An arginine stands on a helix of the target, with a glutamate right beside it, offering an antibody opposite charges side by side. The target is an NADH:ubiquinone oxidoreductase 30kDa subunit domain-containing protein from Acidobacteriota, and the binder is an antibody Fv. Every structure here is a prediction, and every verdict on binding is computed from those structures rather than measured.

Target: MVGRDWESEVKAVFGEDNVSRGADGYFWVQIGPQALRESVAALKDRLGLTNLSTIVAEDMREHYLLSYPFLGGIVVTLQVRIDKDKPEVPSLAGTVAGAIVYEREVHDVMGITPVGHPDLRRQVLPDDWPVGVHPLRKDTKLPSGSME

Starting design: VH: EVQLQQSGPELVQPGASVKISCKTSGYTFTDYSMHWVKQSHGKSLEWIGGILSVSGYPSYKQSFKDKATLTVDKSSSTAYMELNSLTSEDSAVYYCATPELGYWGQGTLVTVSA VL: DILLTQSPAILSVSPGERVSFSCRASQSIGLDLHWFQQRINGSPRLLIEYATILASGIPSRFSGSGSGTDFTLTINSVESEDIADYYCQQDIGTPYTFGSGTKLEIK

Co-folded model of the target and the binder:
């Protein structure tokens, strides 16, 4: 039995020009950060993809990059570019299992705020880590006397 | 300076169709979705559906699936809603809104004459 | 569909009074509750997003609280320009839904 034509289906949801297929055969989709929640809803509705495996945050020269790999019969990774002067993204915590934890981790280490997240407590850093100091940002100055 | 400018009011006969436009400016149209909301006489707000502006992929509230058709024209940064088979129950103000309903058009009054 | 129940239907207060608007969801919606103001003949205007976050350009007398199923919009000291209808709206899942609204009147 011939399987689904996943490439045509992914392109129907996100547009032919916004979808690429990597060397690993996985799909990569560029979206605006404010379209994130609607894009995730479309993944669920059209493609049946609801399993978010992680959130990868990268500090690029001009922006932050967030990658959201959704797993199922295929892998579709949504990518959003975040302005460094307003490091915010809509939270998926209410709609995607596991997102609450991944978003808290990204906030803790990169300082990107998942807007609408119910509990932005520190998860990865020690309890005595200064509030607002994000160790994975390229511009972070670590506290000197308190971390020896 | 985000602006959503809707087409003007419509007075139409029962059974007709109407196509409402929502021309946008002040933001990158394809980075967002567009949503459509009905406000009936007596002030209830009702979500009709939304559309991913990047692709034109629509979603609809079930009660509107056979009533409304959402489209976009990326080259003009304009969203459209077509309402078909109009009845007096379709007389309302219709709004476009994006992102996450933070920016709203001025509304389009549709009146279906008896 | 997620039902949002707003109460009361009408609030009538004097200028300078503190007023609260209630919105209850038929199931948990986390923090995915947003508040809108609509003045007579105007479009809806976002006041509060994600239950507690003041939208850009909104005066600080407005605030939001709550999570899960019970949400409150508060105006700390009502002003005459606050005469409007107020709606809550959820976007945790489709279809997105609005409450029936609460009308604010000034005595």
């Amino acid at each position: 039995m011939v399987g689904r034509d996943w490439e045509s289906e992914v392109k129907a949801v996100f547009g032919e020009d916004n979808v690429s297929r990597g060397a690993d055969g996985y799909f990569w989709v560029q979206i605006g950060p404010q379209a994130l929640r609607e894009s995730v809803a479309a993944l669920k509705d059209r493609l049946g993809l609801t399993n978010l495996s992680t959130i990868v945050a990268e500090d690029m020269r001009e922006h932050y990059l967030l990658s959201y790999p959704f797993l199922g019969g295929i892998v579709v990774t949504l990518q959003v570019r975040i302005d460094k002067d307003k490091p915010e993204v809509p939270s998926l915590a209410g709609t995607v299992a596991g997102a609450i934890v991944y978003e808290r981790e990204v906030h803790d280490v990169m300082g990107i705020t998942p807007v609408g997240h119910p509990d932005l407590r520190r998860q990865v850093l020690p309890d005595d880590w200064p509030v607002g100091v994000h160790p994975l940002r390229k511009d972070t100055k670590l506290p000197s006397g308190s971390m020896e | 300076e985000v602006q959503l400018q809707q087409s003007g009011p419509e007075l139409v006969q029962p059974g007709a169709s109407v196509k409402i436009s929502c021309k946008t400016s002040g933001y990158t149209f394809t980075d967002y979705s567009m949503h459509w909301v009905k406000q009936s006489h007596g002030k209830s707000l009702e979500w009709i559906g939304g559309i991913l502006s990047v692709s034109g992929y629509p979603s609809y509230k079930q009660s509107f699936k056979d009533k409304a058709t959402l489209t976009v024209d990326k080259s003009s940064s304009t969203a459209y809603m077509e309402l078909n088979s109009l009845t007096s129950e379709d007389s309302a103000v219709y709004y476009c809104a994006t992102p996450e309903l933070g920016y709203w058009g001025q509304g389009t009054l549709v009146t279906v004459s008896a | 569909d997620i039902l949002l129940t707003q109460s009361p239907a009408i609030l009538s207060v004097s200028p300078g009074e503190r007023v609260s608007f209630s919105c209850r969801a038929s199931q948990s919606i986390g923090l995915d509750l947003h508040w809108f103001q609509q003045r007579i003949n105007g479009s809806p205007r976002l006041l509060i997003e994600y239950a507690t976050i003041l939208a850009s350009g909104i005066p600080s007398r407005f605030s939001g609280s709550g999570s899960g199923t019970d949400f409150t919009l508060t105006i700390n000291s009502v002003e005459s320009e606050d005469i409007a209808d107020y709606y809550c709206q959820q976007d945790i899942g489709t279809p997105y839904t609005f409450g029936s609204g609460t009308k604010l009147e000034i005595k």

Numbering is sequential along each chain, with no antibody scheme applied. Binder residues carry HC or LC for the heavy or light chain, and unprefixed residues belong to the target.

At the start, Arg37 forms salt bridges with LC Asp32 and LC Asp91, while Glu38 hydrogen-bonds with HC His35 and LC Tyr96. HC Ser55 and HC Tyr57 reach toward Val13, and LC Tyr50 lies against Val115 and Gly116. Each trial edits the incumbent, the best design so far, and is compared with it.

## Trial 1: LC 30 and 50

The edits are LC glycine 30 to valine and LC tyrosine 50 to tryptophan. In silico, affinity improves over the starting design. Valine reaches Pro118, where glycine had no steady contact. Tryptophan keeps tyrosine's hold on Val115 and Gly116 and extends to Arg37 and Pro90. Both plausibly bury more nonpolar surface, though their shares cannot be separated. Both are carried forward.

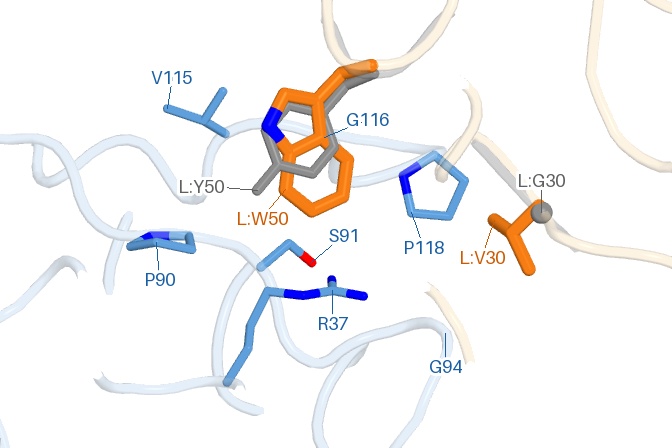
LC tyrosine 50 to tryptophan and LC glycine 30 to valine near Arg37, Pro90, Val115 and Pro118, with old side chains gray, new ones orange and target residues blue. Dashes in these pictures mark polar contacts in a single prediction; the text counts only contacts that most of the models share.

## Trial 2: HC 32 and 57, LC 92

This trial combines HC tyrosine 32 to arginine, HC tyrosine 57 to asparagine and LC isoleucine 92 to tyrosine. The variant is predicted to be a far weaker binder than the incumbent. No reliable complex emerges, so only the old contacts can be read: HC Tyr32 against Gln34, HC Tyr57 across Val13, Ala42 and Arg46, and LC Ile92 against Gly94. Asparagine seems too short to replace that broad ring, but any of the edits could be responsible.

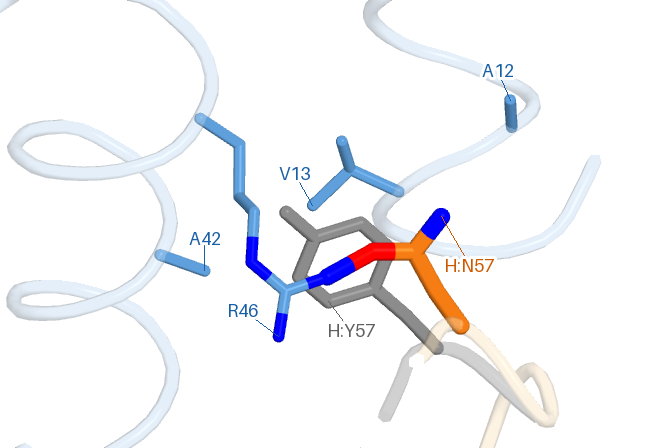
HC tyrosine 57 to asparagine, with Val13, Ala42 and Arg46.

## Trial 3: HC 32 and 33, LC 32

Together, HC tyrosine 32 to phenylalanine, HC serine 33 to glutamine and LC aspartate 32 to glycine are a large loss for predicted binding. Phenylalanine still meets Gln34, and glutamine adds hydrogen bonds to Glu38 and Arg46. However, glycine gives up the salt bridge to Arg37, the binder shifts, and HC His35 loses Glu38. The new hydrogen bonds apparently cannot pay for that disruption.

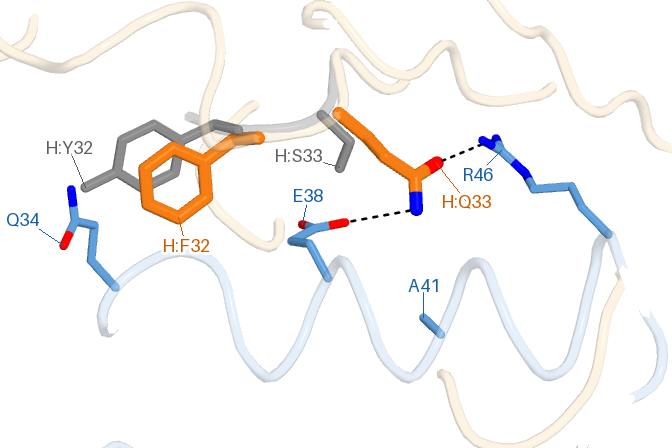
HC serine 33 to glutamine and HC tyrosine 32 to phenylalanine near Gln34, Glu38 and Arg46, with the old binder overlaid on the new pose.

## Trial 4: HC 32, 55 and 57

With HC tyrosine 32 to asparagine, HC serine 55 to glycine and HC tyrosine 57 to arginine, computed affinity is far lower than the incumbent's. Asparagine retains Gln34, but glycine loses serine's hydrogen bond to the Val13 backbone and its contact with Phe14. Arginine leaves Val13 and Ala42 and brings a positive charge close to Arg46. Lost packing and repulsion probably outweigh the backbone hydrogen bonds that appear, including one to Ala12.

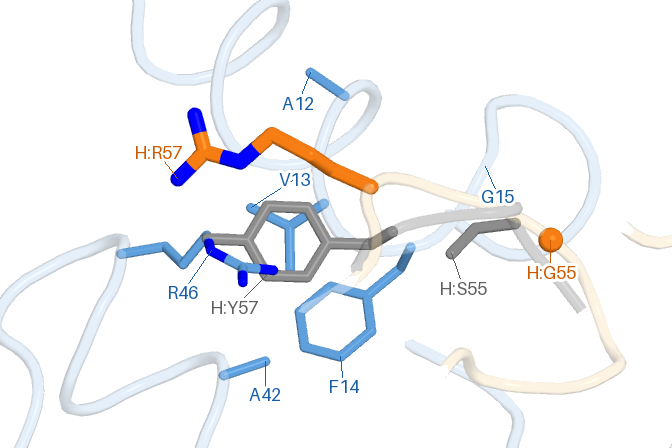
HC tyrosine 57 to arginine and HC serine 55 to glycine, with Ala12, Val13, Phe14 and Arg46.

## Trial 5: HC 55, LC 32

In the model, HC serine 55 to alanine with LC aspartate 32 to leucine seems to diminish affinity. Alanine keeps Phe14 but has no hydroxyl for the Val13 backbone. Leucine, close to aspartate in shape but uncharged, only grazes Arg37. HC His35 also loses Glu38. Nonpolar groups appear to be poor substitutes for these polar partners, although neither edit is tested alone.

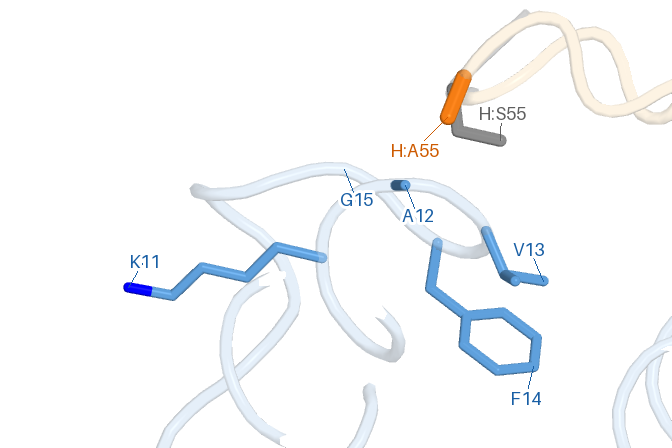
HC serine 55 to alanine beside Val13 and Phe14.

## Trial 6: HC 55 and 100

Next come HC serine 55 to tyrosine and HC glutamate 100 to tyrosine. Modelled affinity declines sharply, and the binder cannot be placed with confidence. In the incumbent, HC Glu100 touches Gln34 and HC Ser55 nestles against Val13 and Phe14. Tyrosine also has a hydroxyl, but at the end of a long ring, so it probably cannot reproduce serine's short reach to the backbone. The HC 100 edit may contribute too.

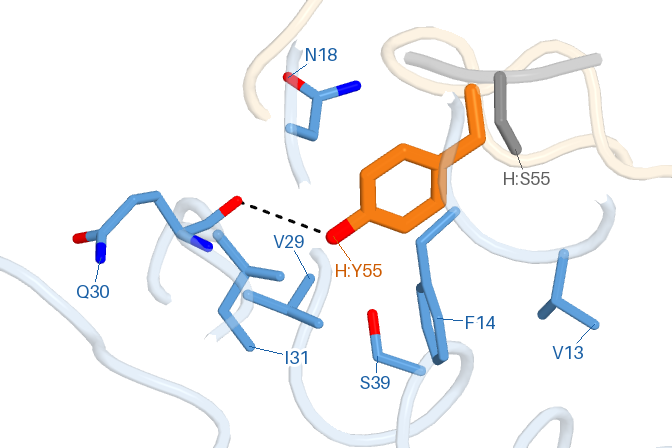
HC serine 55 to tyrosine among Val13, Phe14, Asn18 and Ser39.

## Trial 7: HC 31 and 32, LC 32

The variant with HC aspartate 31 to tyrosine, HC tyrosine 32 to arginine and LC aspartate 32 to leucine is expected to bind much more weakly than the incumbent. The new tyrosine keeps Gly32 and adds Pro33 and a backbone hydrogen bond with Ala35, while arginine still meets Gln34. Leucine again removes a salt bridge to Arg37, a likely cost. The drop exceeds that in trial 5, hinting that the HC edits also matter.

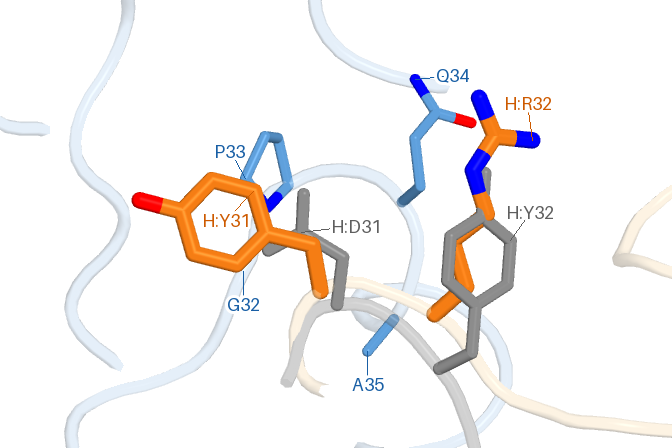
HC aspartate 31 to tyrosine and HC tyrosine 32 to arginine along Gly32, Pro33, Gln34 and Ala35.

## Trial 8: HC 33, LC 91

Pairing HC serine 33 to glycine with LC aspartate 91 to glutamate is a large predicted loss for binding. Glutamate preserves both the salt bridge and the backbone hydrogen bond with Arg37, and glycine trades side-chain contact with Glu38 for a backbone hydrogen bond. Elsewhere, LC Tyr96 loses Glu38 and HC Leu52 loses Phe14. A longer acid or a looser loop might disturb the fit, but the contacts do not fully explain so large a drop.

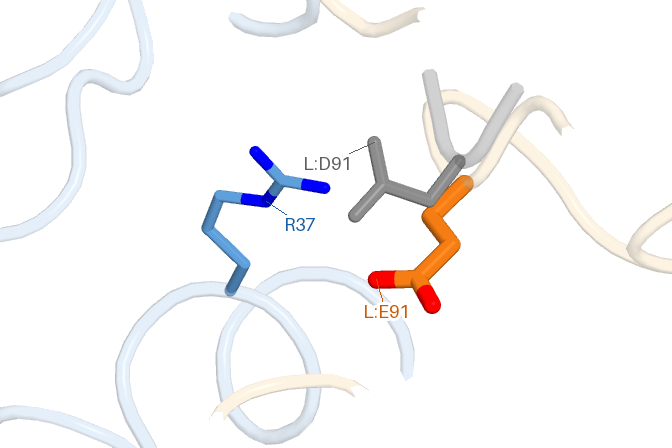
LC aspartate 91 to glutamate beside Arg37.

## Trial 9: HC 54, LC 94

With HC valine 54 to isoleucine and LC threonine 94 to tyrosine, predicted affinity is higher than the incumbent's. Valine only brushed Phe14 and Asn18, whereas isoleucine settles against Asn18 and Ile31. Tyrosine reaches Glu38 and Ala41 from a position that had no steady contact. HC Asp31 gains backbone hydrogen bonds with Gln34 and Ala35, while HC His35 loses Glu38. Filling unused space plausibly explains the net gain, and both edits join the incumbent.

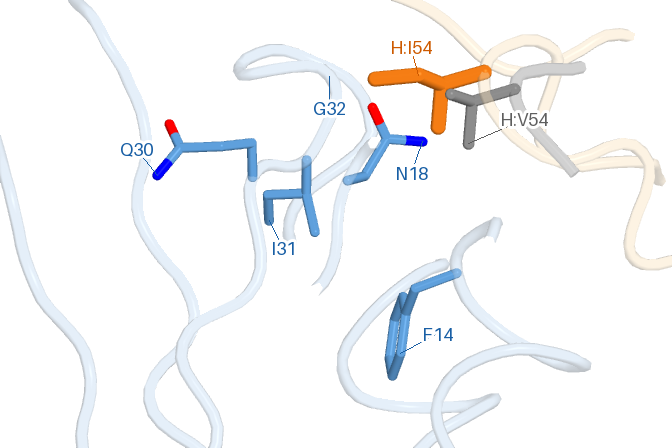
HC valine 54 to isoleucine, with Phe14, Asn18 and Ile31.

## Trial 10: HC 57, LC 50

HC tyrosine 57 to glutamate and LC tryptophan 50 to phenylalanine seem to diminish computed affinity severely. The prediction yields no trustworthy arrangement. The old rings covered separate patches, HC Tyr57 at Val13 and Ala42 and LC Trp50 at Arg37, Val115 and Gly116. A carboxylate is ill suited to the first patch and a smaller ring may cover less of the second, so both could suffer at once.

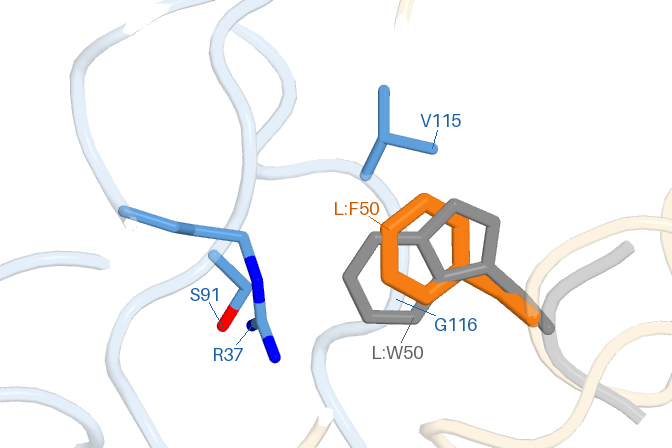
LC tryptophan 50 to phenylalanine, with Arg37, Val115 and Gly116.

## Trial 11: HC 33 and 102, LC 92

The edits are HC serine 33 to alanine, HC glycine 102 to glutamate and LC isoleucine 92 to threonine. In silico, affinity improves over the incumbent. Alanine stays against Glu38 without the hydrogen bond serine had been making, and HC His35 regains its own bond to that residue. Threonine touches Gly94 and Thr95 more lightly than isoleucine did, and HC 102 has no steady contact before or after. The restored histidine bond may help, but the contacts single out no edit. All three are carried forward.

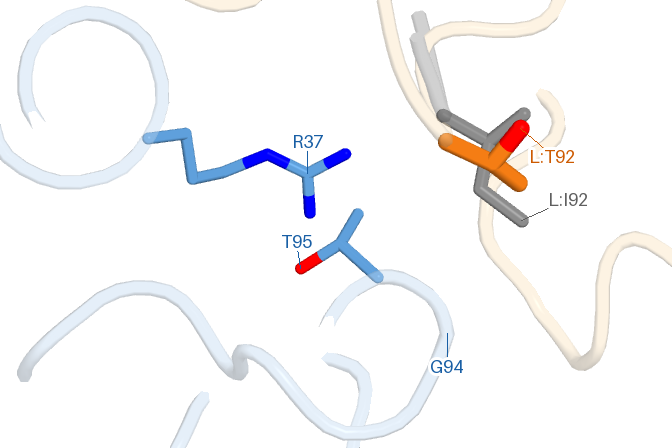
LC isoleucine 92 to threonine near Arg37, Gly94 and Thr95.

## Trial 12: HC 55 and 57

HC serine 55 to aspartate with HC tyrosine 57 to tryptophan gives a far weaker predicted binder, whose position on the target is uncertain. Aspartate normally cannot donate a hydrogen bond, as serine presumably does to the Val13 backbone. Tryptophan is aromatic but may not fit where tyrosine spans Val13, Ala42 and Arg46. Either could explain the result.

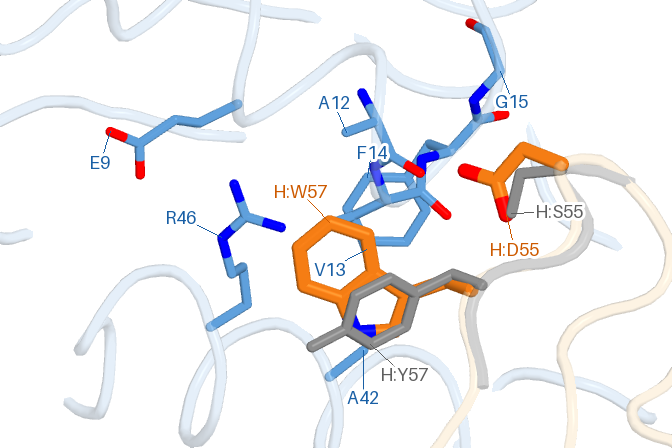
HC tyrosine 57 to tryptophan and HC serine 55 to aspartate near Val13, Phe14, Ala42 and Arg46, with the variant overlaid on the earlier pose.

## Trial 13: LC 32 and 50

LC aspartate 32 to tryptophan and LC tryptophan 50 to glutamate amount to a loss for modelled binding. The ring and the negative charge effectively trade places. The new tryptophan meets Arg37, Ser91, Ala93 and Gly116 and hydrogen-bonds to the Ala93 backbone, but the salt bridge is gone. Glutamate does not replace it and retains only Gly116, while LC Val30 loses Pro118. Where each group sits appears to matter as much as its chemistry.

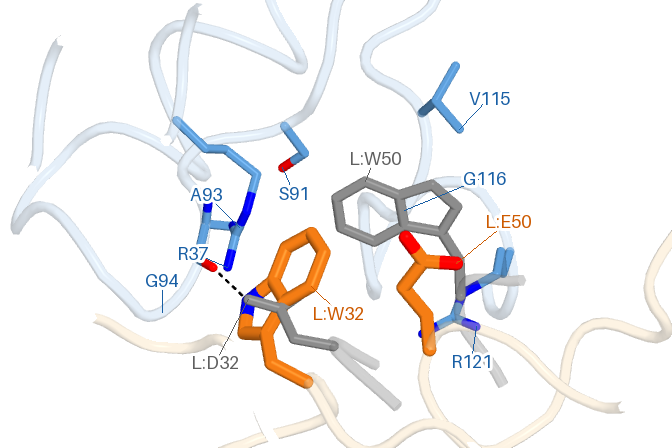
LC aspartate 32 to tryptophan and LC tryptophan 50 to glutamate around Arg37, Ala93, Val115 and Gly116.

## Trial 14: HC 31, LC 53

With HC aspartate 31 to tyrosine and LC isoleucine 53 to leucine, predicted affinity is similar to the incumbent's. Tyrosine rests on Gly32 as aspartate did, and leucine skims Val115 as isoleucine did. The incumbent stays. This tolerance suggests that the other edits in trial 7 drove the drop there, although the background has since changed.

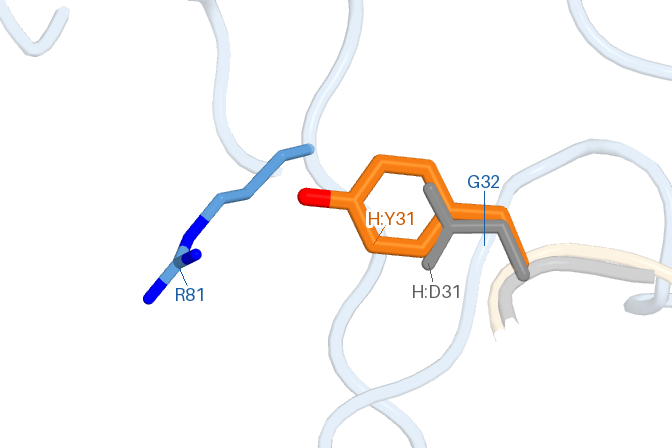
HC aspartate 31 to tyrosine, with Gly32 and Arg81.

## Trial 15: HC 31 and 55

HC aspartate 31 to phenylalanine with HC serine 55 to isoleucine seems to diminish predicted affinity greatly. No dependable model of the complex results. Since HC 31 has just accepted a similar ring beside Gly32, suspicion falls on isoleucine, which is branched and lacks serine's hydroxyl for the Val13 backbone.

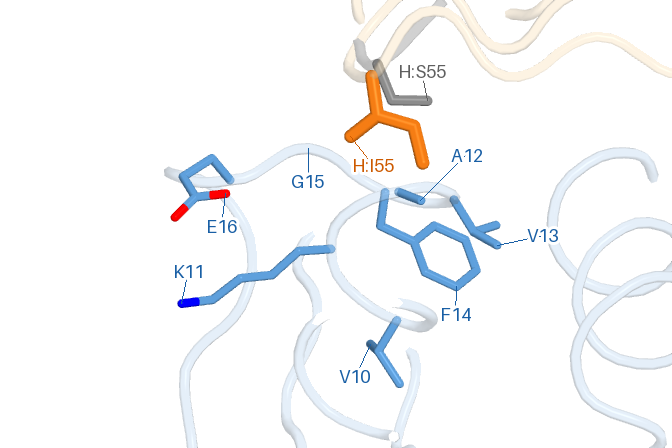
HC serine 55 to isoleucine near Val13 and Phe14, with the variant overlaid on the earlier pose.

## What the target wants

The best design is the incumbent from trial 11, which also carries the edits of trials 1 and 9. Its interface is modelled confidently, and its predicted binding is far better than the starting design's.

Final design: VH: EVQLQQSGPELVQPGASVKISCKTSGYTFTDYAMHWVKQSHGKSLEWIGGILSISGYPSYKQSFKDKATLTVDKSSSTAYMELNSLTSEDSAVYYCATPELEYWGQGTLVTVSA VL: DILLTQSPAILSVSPGERVSFSCRASQSIVLDLHWFQQRINGSPRLLIEWATILASGIPSRFSGSGSGTDFTLTINSVESEDIADYYCQQDTGYPYTFGSGTKLEIK

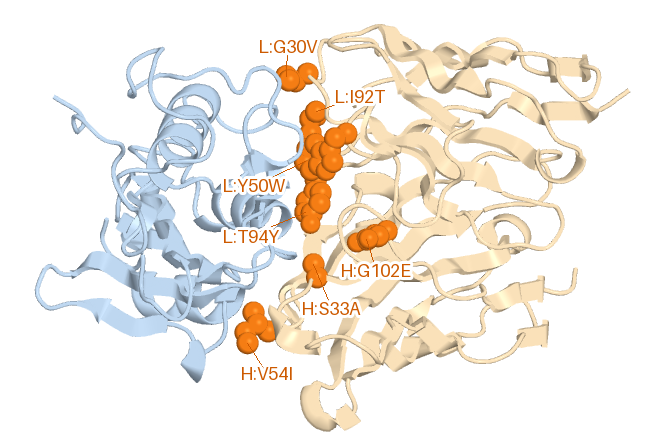
The final complex, with the target pale blue, the binder pale orange and side chains that differ from the start as orange spheres.

Because edits always come in groups, these lessons rest on patterns across trials. At Arg37, the predictions favor aspartates at LC 32 and LC 91, with LC Trp50 alongside covering Pro90, Val115 and Gly116. At Glu38, they favor a hydrogen bond from HC His35, a small side chain such as alanine at HC 33, and the ring of LC Tyr94. Around Val13, they favor the short hydroxyl of HC Ser55 and the ring of HC Tyr57, since every variant replacing either fares worse. The same is true of HC Tyr32 beside Gln34, though those results are especially entangled with other edits.

The predictions also favor modest nonpolar additions at the rim, such as LC Val30 against Pro118 and HC Ile54 against Asn18, while HC 31 and LC 53 allow some freedom. They argue against removing the charge at LC 32, crowding HC 55 or stripping its hydroxyl, shrinking the ring at LC 50, and placing a positive charge beside Arg46.